# A nanobody against TusB: charge, packing and a strand edge

How can one binder satisfy a surface that mixes carboxylates, exposed helical side chains and the edge of a β-strand? These call, in turn, for polar partners, matching shapes and backbone hydrogen bonds. The target is the sulfurtransferase TusB from Gammaproteobacteria, and the binder is a 125-residue nanobody. Every structure and every effect on binding described here is a computational prediction rather than a measurement.

Target sequence: MTLHLIQRSPFSNSALKDCLNIIDSQDSILLMEDGVYGLQHSLMQQTKLTAYALQEDMTARGLTSKNSIKEIDYCEFVNLCSQHQHVISWY

Starting binder: QVQLQESGGGLVQAGGSLRLSCAASGRIDSNATMGWFRKAPGKEREFVAAIKLKRDKLYYADSVKGRFAFSRDNAKNTVYLQMNSLKPEDTAVYYCVALEEEKSSPRGRQIEIYWGQGTQVTVSS

Predicted structure:
């Protein structure tokens, strides 16, 4: 079970698309940094995967949580990393 | 490889203080996150505090805010957890953790999680 960290905007970068091409159905996605713009992208609308977005990065960009994507703080982010067998960052 | 070694645990009466130290071997990337977790018997490991090294941004679990203070000494490659106003509920093994991004991965940049061996903190009533 792997946690995938998307750190670039899907509107200008392929990080999210590349991740979704290899992701397992049991894996989770965390949107962080510019990756939080994925909240506005159709790629996130089609997924049934567990998905999170980092609250501090959303707040810095004026974004609000949408649909089933769970907003988490940094404490929860560190916990989440510790609970996954692997963590992979995508740029 | 990073190795983490905790120290400073012990027995203290409620209301007392302890200072935990975590020394890291090898270089820690300036973009790493270092932190503390604790595990009490019969409970899952829980987050206590963390620092993002790049800007020294600090994060605390609600249960310890105002009582615990996280700091670091770059020259000694060491982080500290000052624990004040200790309660019996703070009794646990405290683990230092480092989250560090590995360089040069063909599939993405893997985050490695390094754990210390743990140091026991016991708070008596």
């Amino acid at each position: 079970m792997t946690l995938h960290l998307i750190q670039r905007s899907p509107f200008s970068n392929s990080a999210l698309k590349d991740c979704l091409n290899i992701i397992d159905s049991q894996d989770s996605i965390l949107l962080m940094e510019d990756g939080v713009y994925g909240l506005q992208h159709s790629l996130m609308q089609q997924t049934k995967l567990t998905a999170y977005a980092l609250q501090e990065d959303m707040t810095a960009r004026g974004l609000t949580s949408k649909n089933s994507i769970k907003e988490i703080d940094y404490c929860e982010f560190v916990n989440l990393c510790s609970q996954h067998q692997h963590v992979i960052s995508w740029y | 490889q990073v190795q983490l070694q905790e120290s400073g645990g012990g027995l203290v009466q409620a209301g007392g203080s302890l200072r935990l130290s975590c020394a890291a071997s090898g270089r820690i990337d300036s973009n790493a996150t270092m932190g503390w977790f604790r595990k009490a018997p019969g409970k899952e490991r829980e987050f206590v505090a963390a620092i993002k090294l790049k800007r020294d941004k600090l994060y605390y679990a609600d249960s310890v805010k105002g009582r615990f203070a996280f700091s670091r000494d770059n020259a000694k490659n060491t982080v500290y957890l000052q624990m004040n106003s200790l309660k019996p509920e703070d009794t646990a093994v405290y683990y230092c953790v480092a989250l560090e991004e590995e360089k040069s991965s063909p599939r993405g940049r893997q985050i490695e999680i390094y754990w210390g061996q743990g140091t026991q903190v016991t708070v008596s009533s």

Numbering runs sequentially along each chain rather than following an antibody scheme. Each variant is built on, and compared with, the best design so far, called the incumbent.

## CDR2 and the acidic patch

We begin with lysine 52 to arginine. This CDR2 lysine forms a salt bridge with target Glu56 and packs on Tyr74. The variant is predicted to bind far more strongly than the starting design and becomes the incumbent. Arg52 keeps those contacts and also reaches target Glu33 and Asp57, while binder Lys54 and Arg55 engage that same Glu33. Wider charge pairing across the loop may help in this background.

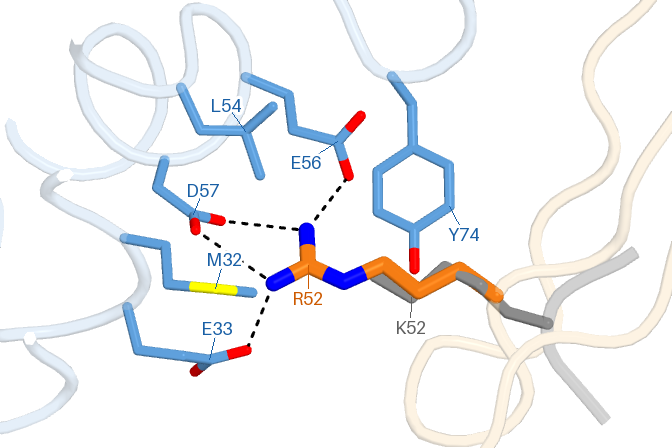
Lysine 52 to arginine near target Glu33, Glu56, Asp57 and Tyr74, with the old side chain gray, the new one orange and target residues blue. Each close-up shows one of several predicted models, with close polar atoms joined by dashes; some don't hold up in repeat predictions, and the text doesn't count them.

## CDR3 along the target's strand

Next is glutamine 110 to proline, where the glutamine only grazes target His86, Val87 and Ile88. Predicted binding improves, and the edit is kept. Proline merely brushes Val87 and Ile88, and binder Glu101 loses a hydrogen bond to target Ser89, so the contacts do not explain the gain.

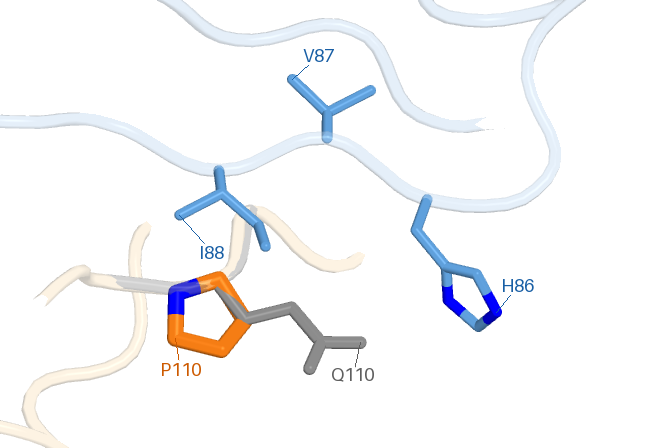
Glutamine 110 to proline beside target His86, Val87 and Ile88.

Now take isoleucine 111 to leucine with isoleucine 113 to methionine. Ile111 packs on target Val87 and shares a backbone hydrogen bond with it, and Ile113 rests on target Cys81. The variant binds better in the model, and both edits carry forward. Leu111 preserves the Val87 contacts, Met113 lies against target Ser82 instead, and several CDR2 salt bridges rearrange. The nonpolar fit may be better, but neither edit can be credited alone.

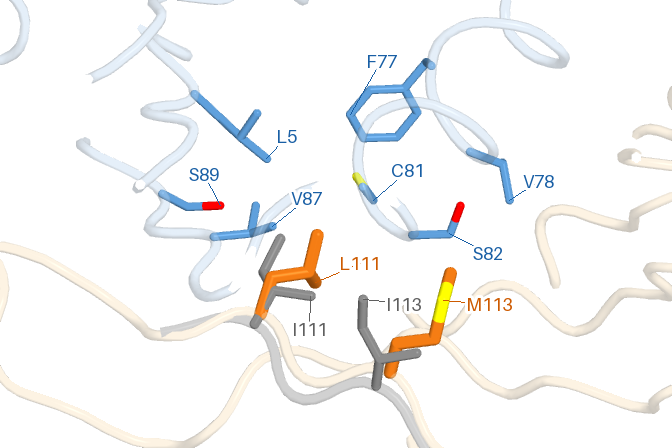
Isoleucine 111 to leucine and isoleucine 113 to methionine near target Cys81, Ser82 and Val87.

Alanine 32 to serine comes with glycine 108 to serine. Ala32, in CDR1, has no stable target contact, and Gly108 skims target Ile88, Ser89 and Trp90. With these edits, computed affinity rises, giving a new incumbent. Ser32 stays clear of the target, Ser108 packs on Trp90, and binder Arg52 and Lys54 recover salt bridges lost in the previous step. The added packing is a plausible contributor, though it is not isolated.

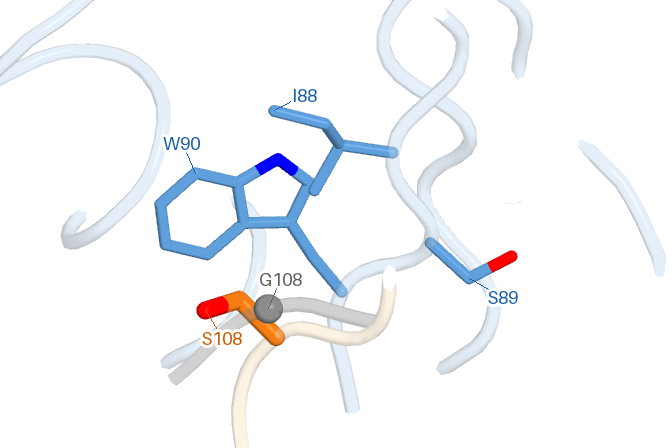
Glycine 108 to serine beside target Ile88, Ser89 and Trp90.

## Position 52 and the CDR3 contacts

Arginine 52 to methionine replaces a side chain that bridges target Glu33, Glu56 and Asp57 and packs on Tyr74. The variant keeps its predicted affinity, and the incumbent stands. Met52 retains only the packing, but binder Arg55 now pairs with Glu56 and Asp57. The neighbour seems to compensate.

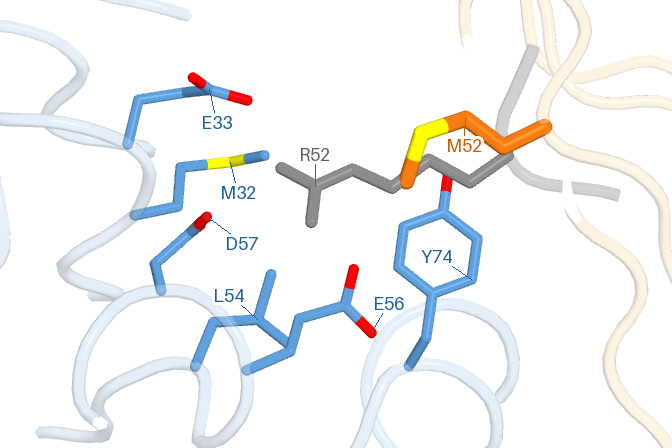
Arginine 52 to methionine among target Glu33, Glu56, Asp57 and Tyr74.

Arginine 52 to alanine cuts the same bridging side chain down to a methyl group. The binder's grip is expected to hold, and the edit is not adopted. Ala52 still touches target Tyr74, and binder Arg55 again takes over Glu56 and Asp57. Apparently the loop can supply its charge from more than one position.

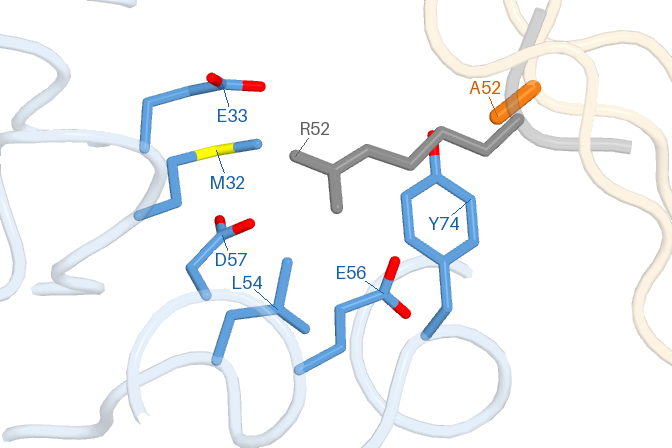
Arginine 52 to alanine near target Glu33, Glu56, Asp57 and Tyr74.

Arginine 52 to asparagine is paired with arginine 109 to glycine. The former arginine serves the acidic patch, while the latter packs on target Tyr91 and makes a backbone hydrogen bond to Ser89. The variant seems to bind about as strongly in the model, so the incumbent stays. Asn52 packs on target Tyr74 as binder Arg55 covers Glu56 and Asp57. Gly109 loses the packing but keeps the backbone bond, which needs no side chain and may be what matters there.

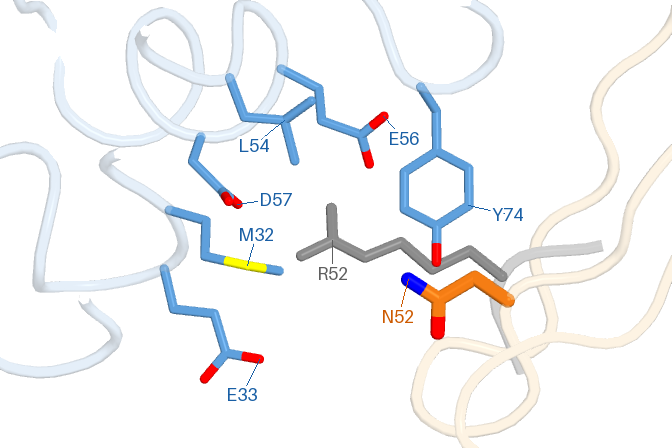
Arginine 52 to asparagine near target Glu33, Glu56, Asp57 and Tyr74.

Consider leucine 111 to phenylalanine, at the residue that packs and hydrogen-bonds against target Val87. Predicted binding worsens, and leucine stays. The ring keeps both interactions and also reaches target Leu5. More contact need not mean a better fit: a rigid aromatic may be too bulky here.

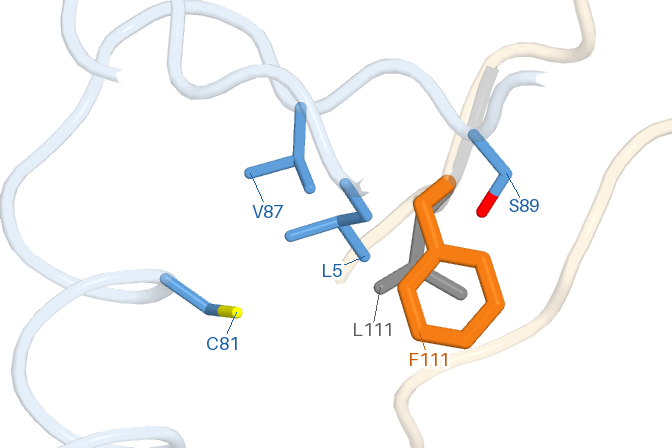
Leucine 111 to phenylalanine near target Leu5, Cys81, Val87 and Ser89.

Arginine 52 to valine accompanies arginine 107 to glutamate. Arg52 pairs with the acidic patch, and Arg107 has a salt bridge to target Asp18 and a backbone hydrogen bond to Tyr91. The variant is computed to bind worse and is set aside. Val52 packs on target Tyr74, though binder Thr33 no longer does. Glu107 keeps the backbone bond but loses Asp18. Since other neutral residues are tolerated at 52, charge reversal is the likelier cause, although branched valine cannot be excluded.

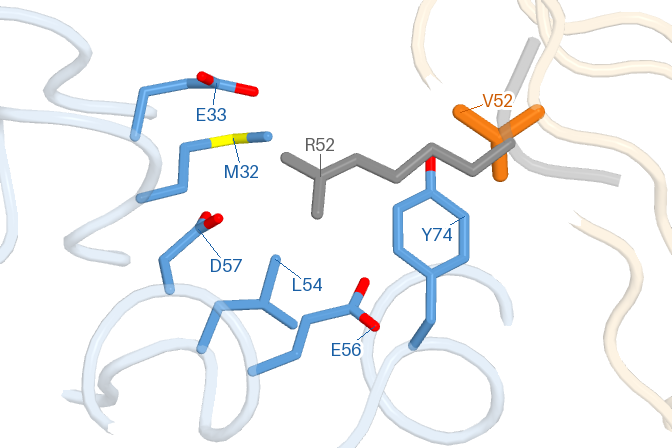
Arginine 52 to valine near target Glu33, Glu56, Asp57 and Tyr74.

## Around Glu56 and the strand edge

Lysine 57 to threonine alters a CDR2 residue in only marginal contact with target Glu56. Modelled affinity holds, and the incumbent is unchanged. Thr57 makes no lasting contact, suggesting that this peripheral charge contributes little.

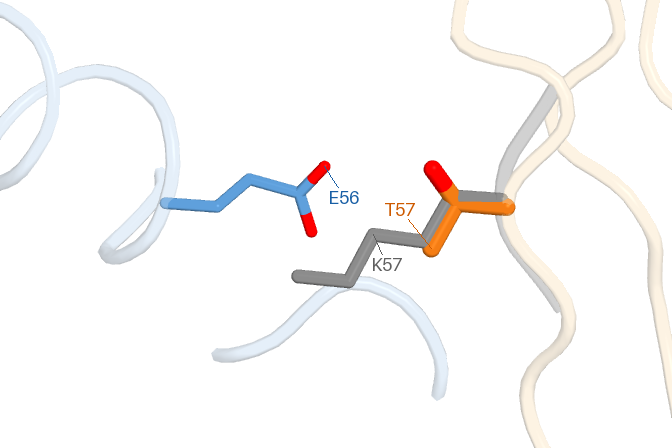
Lysine 57 to threonine near target Glu56.

Tyrosine 59 to phenylalanine is combined with leucine 111 to phenylalanine. Tyr59 hydrogen-bonds to target Glu56 and packs on Glu56 and Tyr74, while Leu111 sits against Val87. The variant suffers a large loss of predicted affinity and is dropped. Phe59 retains only Tyr74, and Phe111 again reaches target Leu5. The loss exceeds that from Phe111 alone, which suggests that the tyrosine hydroxyl is a valuable partner for the carboxylate.

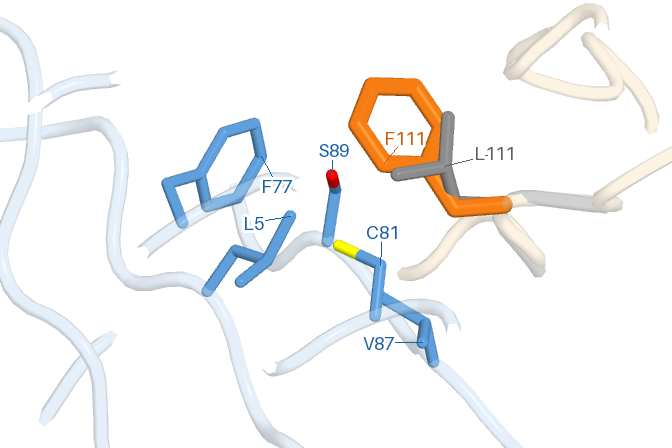
Leucine 111 to phenylalanine near target Leu5, Phe77, Cys81, Val87 and Ser89.

Next come serine 108 to alanine and proline 110 to isoleucine. Ser108 packs on target Trp90, and Pro110 lightly touches Val87 and Ile88. The binder's hold is predicted to stay about the same, and neither edit is kept. Ala108 still meets Trp90, and Ile110 just brushes Val87. Neither the hydroxyl nor the proline ring appears essential.

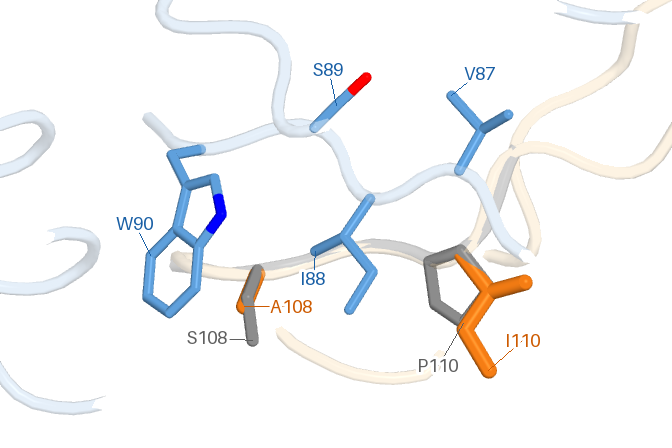
Serine 108 to alanine and proline 110 to isoleucine along target Val87, Ile88, Ser89 and Trp90.

## Side chains across the binding loops

Aspartate 29 to serine changes a CDR1 residue with no persistent target contact. The modelled variant binds about as strongly as the incumbent, which stays. Ser29 also lies outside the interface, which probably explains the indifference.

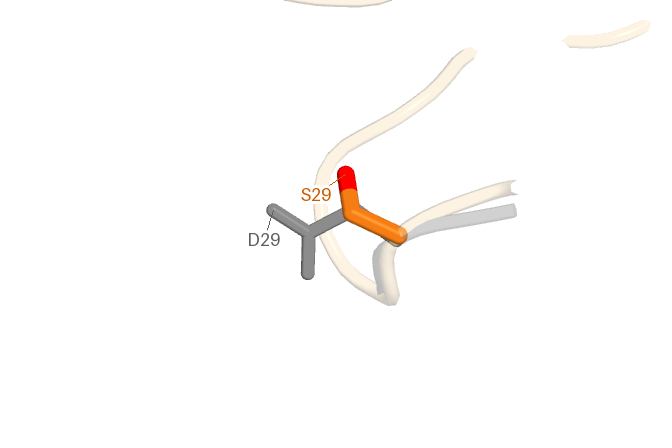
Aspartate 29 to serine, with no target residue close enough to be drawn.

Arginine 52 to lysine comes with arginine 55 to isoleucine. Arg52 spans the acidic patch, and Arg55 bridges target Glu33 while lying near the like-charged target Arg61. Predicted binding holds, and the incumbent remains. Lys52 keeps Glu56 and Tyr74, Ile55 makes no stable contact, and binder Lys54 releases target Glu33. Relief of repulsion may offset the lost bridges, but salt bridges alone evidently do not account for the outcomes at 52.

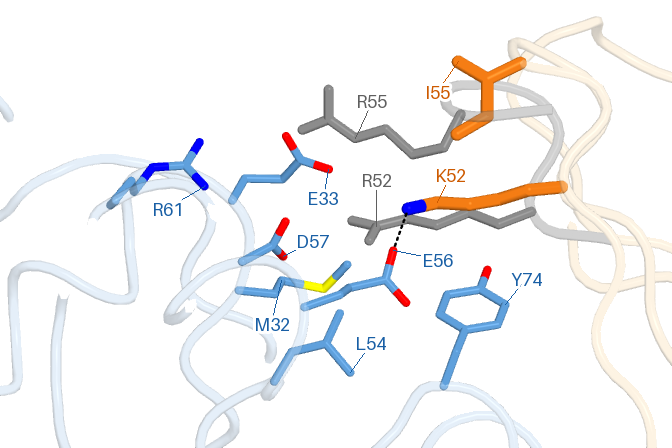
Arginine 52 to lysine and arginine 55 to isoleucine near target Glu33, Glu56, Asp57, Arg61 and Tyr74.

Arginine 109 to glutamate acts on the residue that packs on target Tyr91 and bonds to the backbone of Ser89. The variant is predicted to bind worse and is not retained. Both contacts survive, so they do not explain the loss. Since glycine is tolerated here alongside Asn52, the trouble may be the new negative charge near an acid-bearing surface.

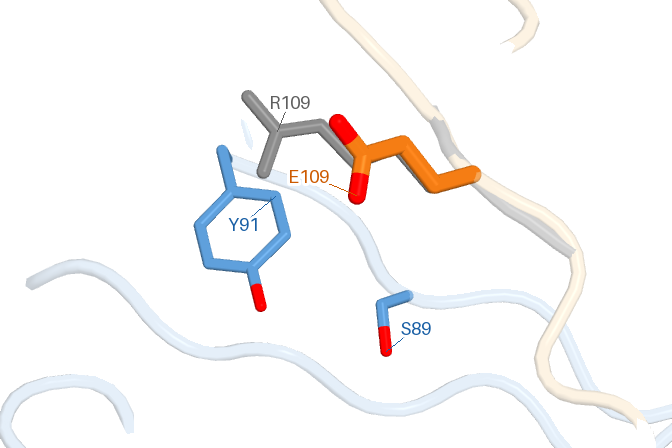
Arginine 109 to glutamate beside target Ser89 and Tyr91.

Threonine 33 to lysine replaces a CDR1 residue that hydrogen-bonds to and packs on target Tyr74. Computed affinity falls, and threonine stays. Lys33 gives up Tyr74 for target Phe77, and binder Leu99 loses its packing on target Cys81. The long side chain probably cannot reproduce threonine's close polar fit.

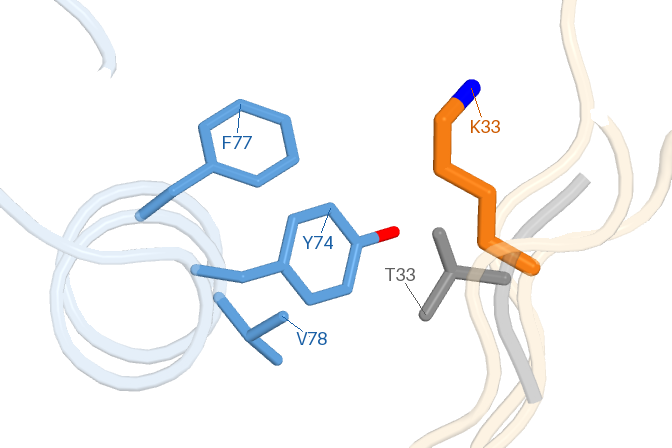
Threonine 33 to lysine near target Tyr74, Phe77 and Val78.

## What TusB asks of a binder

The best design carries Ser32, Arg52, Ser108, Pro110, Leu111 and Met113. It is predicted to bind far better than the starting nanobody, through a confidently modelled interface.

Final binder: QVQLQESGGGLVQAGGSLRLSCAASGRIDSNSTMGWFRKAPGKEREFVAAIRLKRDKLYYADSVKGRFAFSRDNAKNTVYLQMNSLKPEDTAVYYCVALEEEKSSPRSRPLEMYWGQGTQVTVSS

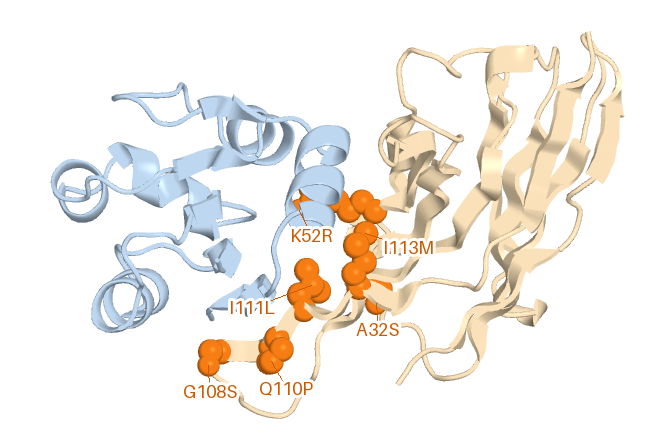
The final complex, with the target pale blue, the binder pale orange and side chains that differ from the start as orange spheres.

Around target Tyr74 and Glu56, the predictions favor hydroxyl-bearing partners: compact threonine at binder position 33 and tyrosine at 59. The target's acidic patch suits a positively charged CDR2, with arginine at 52 favored initially but replaceable once the other edits are in place. Framework Phe37 and Phe47 cover the target helix around Val78, though neither is varied here.

Along the target's strand edge, the predictions favor keeping the backbone hydrogen bonds from binder positions 107, 109 and 111 to target Tyr91, Ser89 and Val87. They also favor an aliphatic side chain at 111, a small one at 108 against target Trp90 and, less certainly, arginine at 107 facing target Asp18. They argue against phenylalanine at 111, lysine at 33, glutamate at 109 and, probably, glutamate at 107 or loss of the hydroxyl at 59.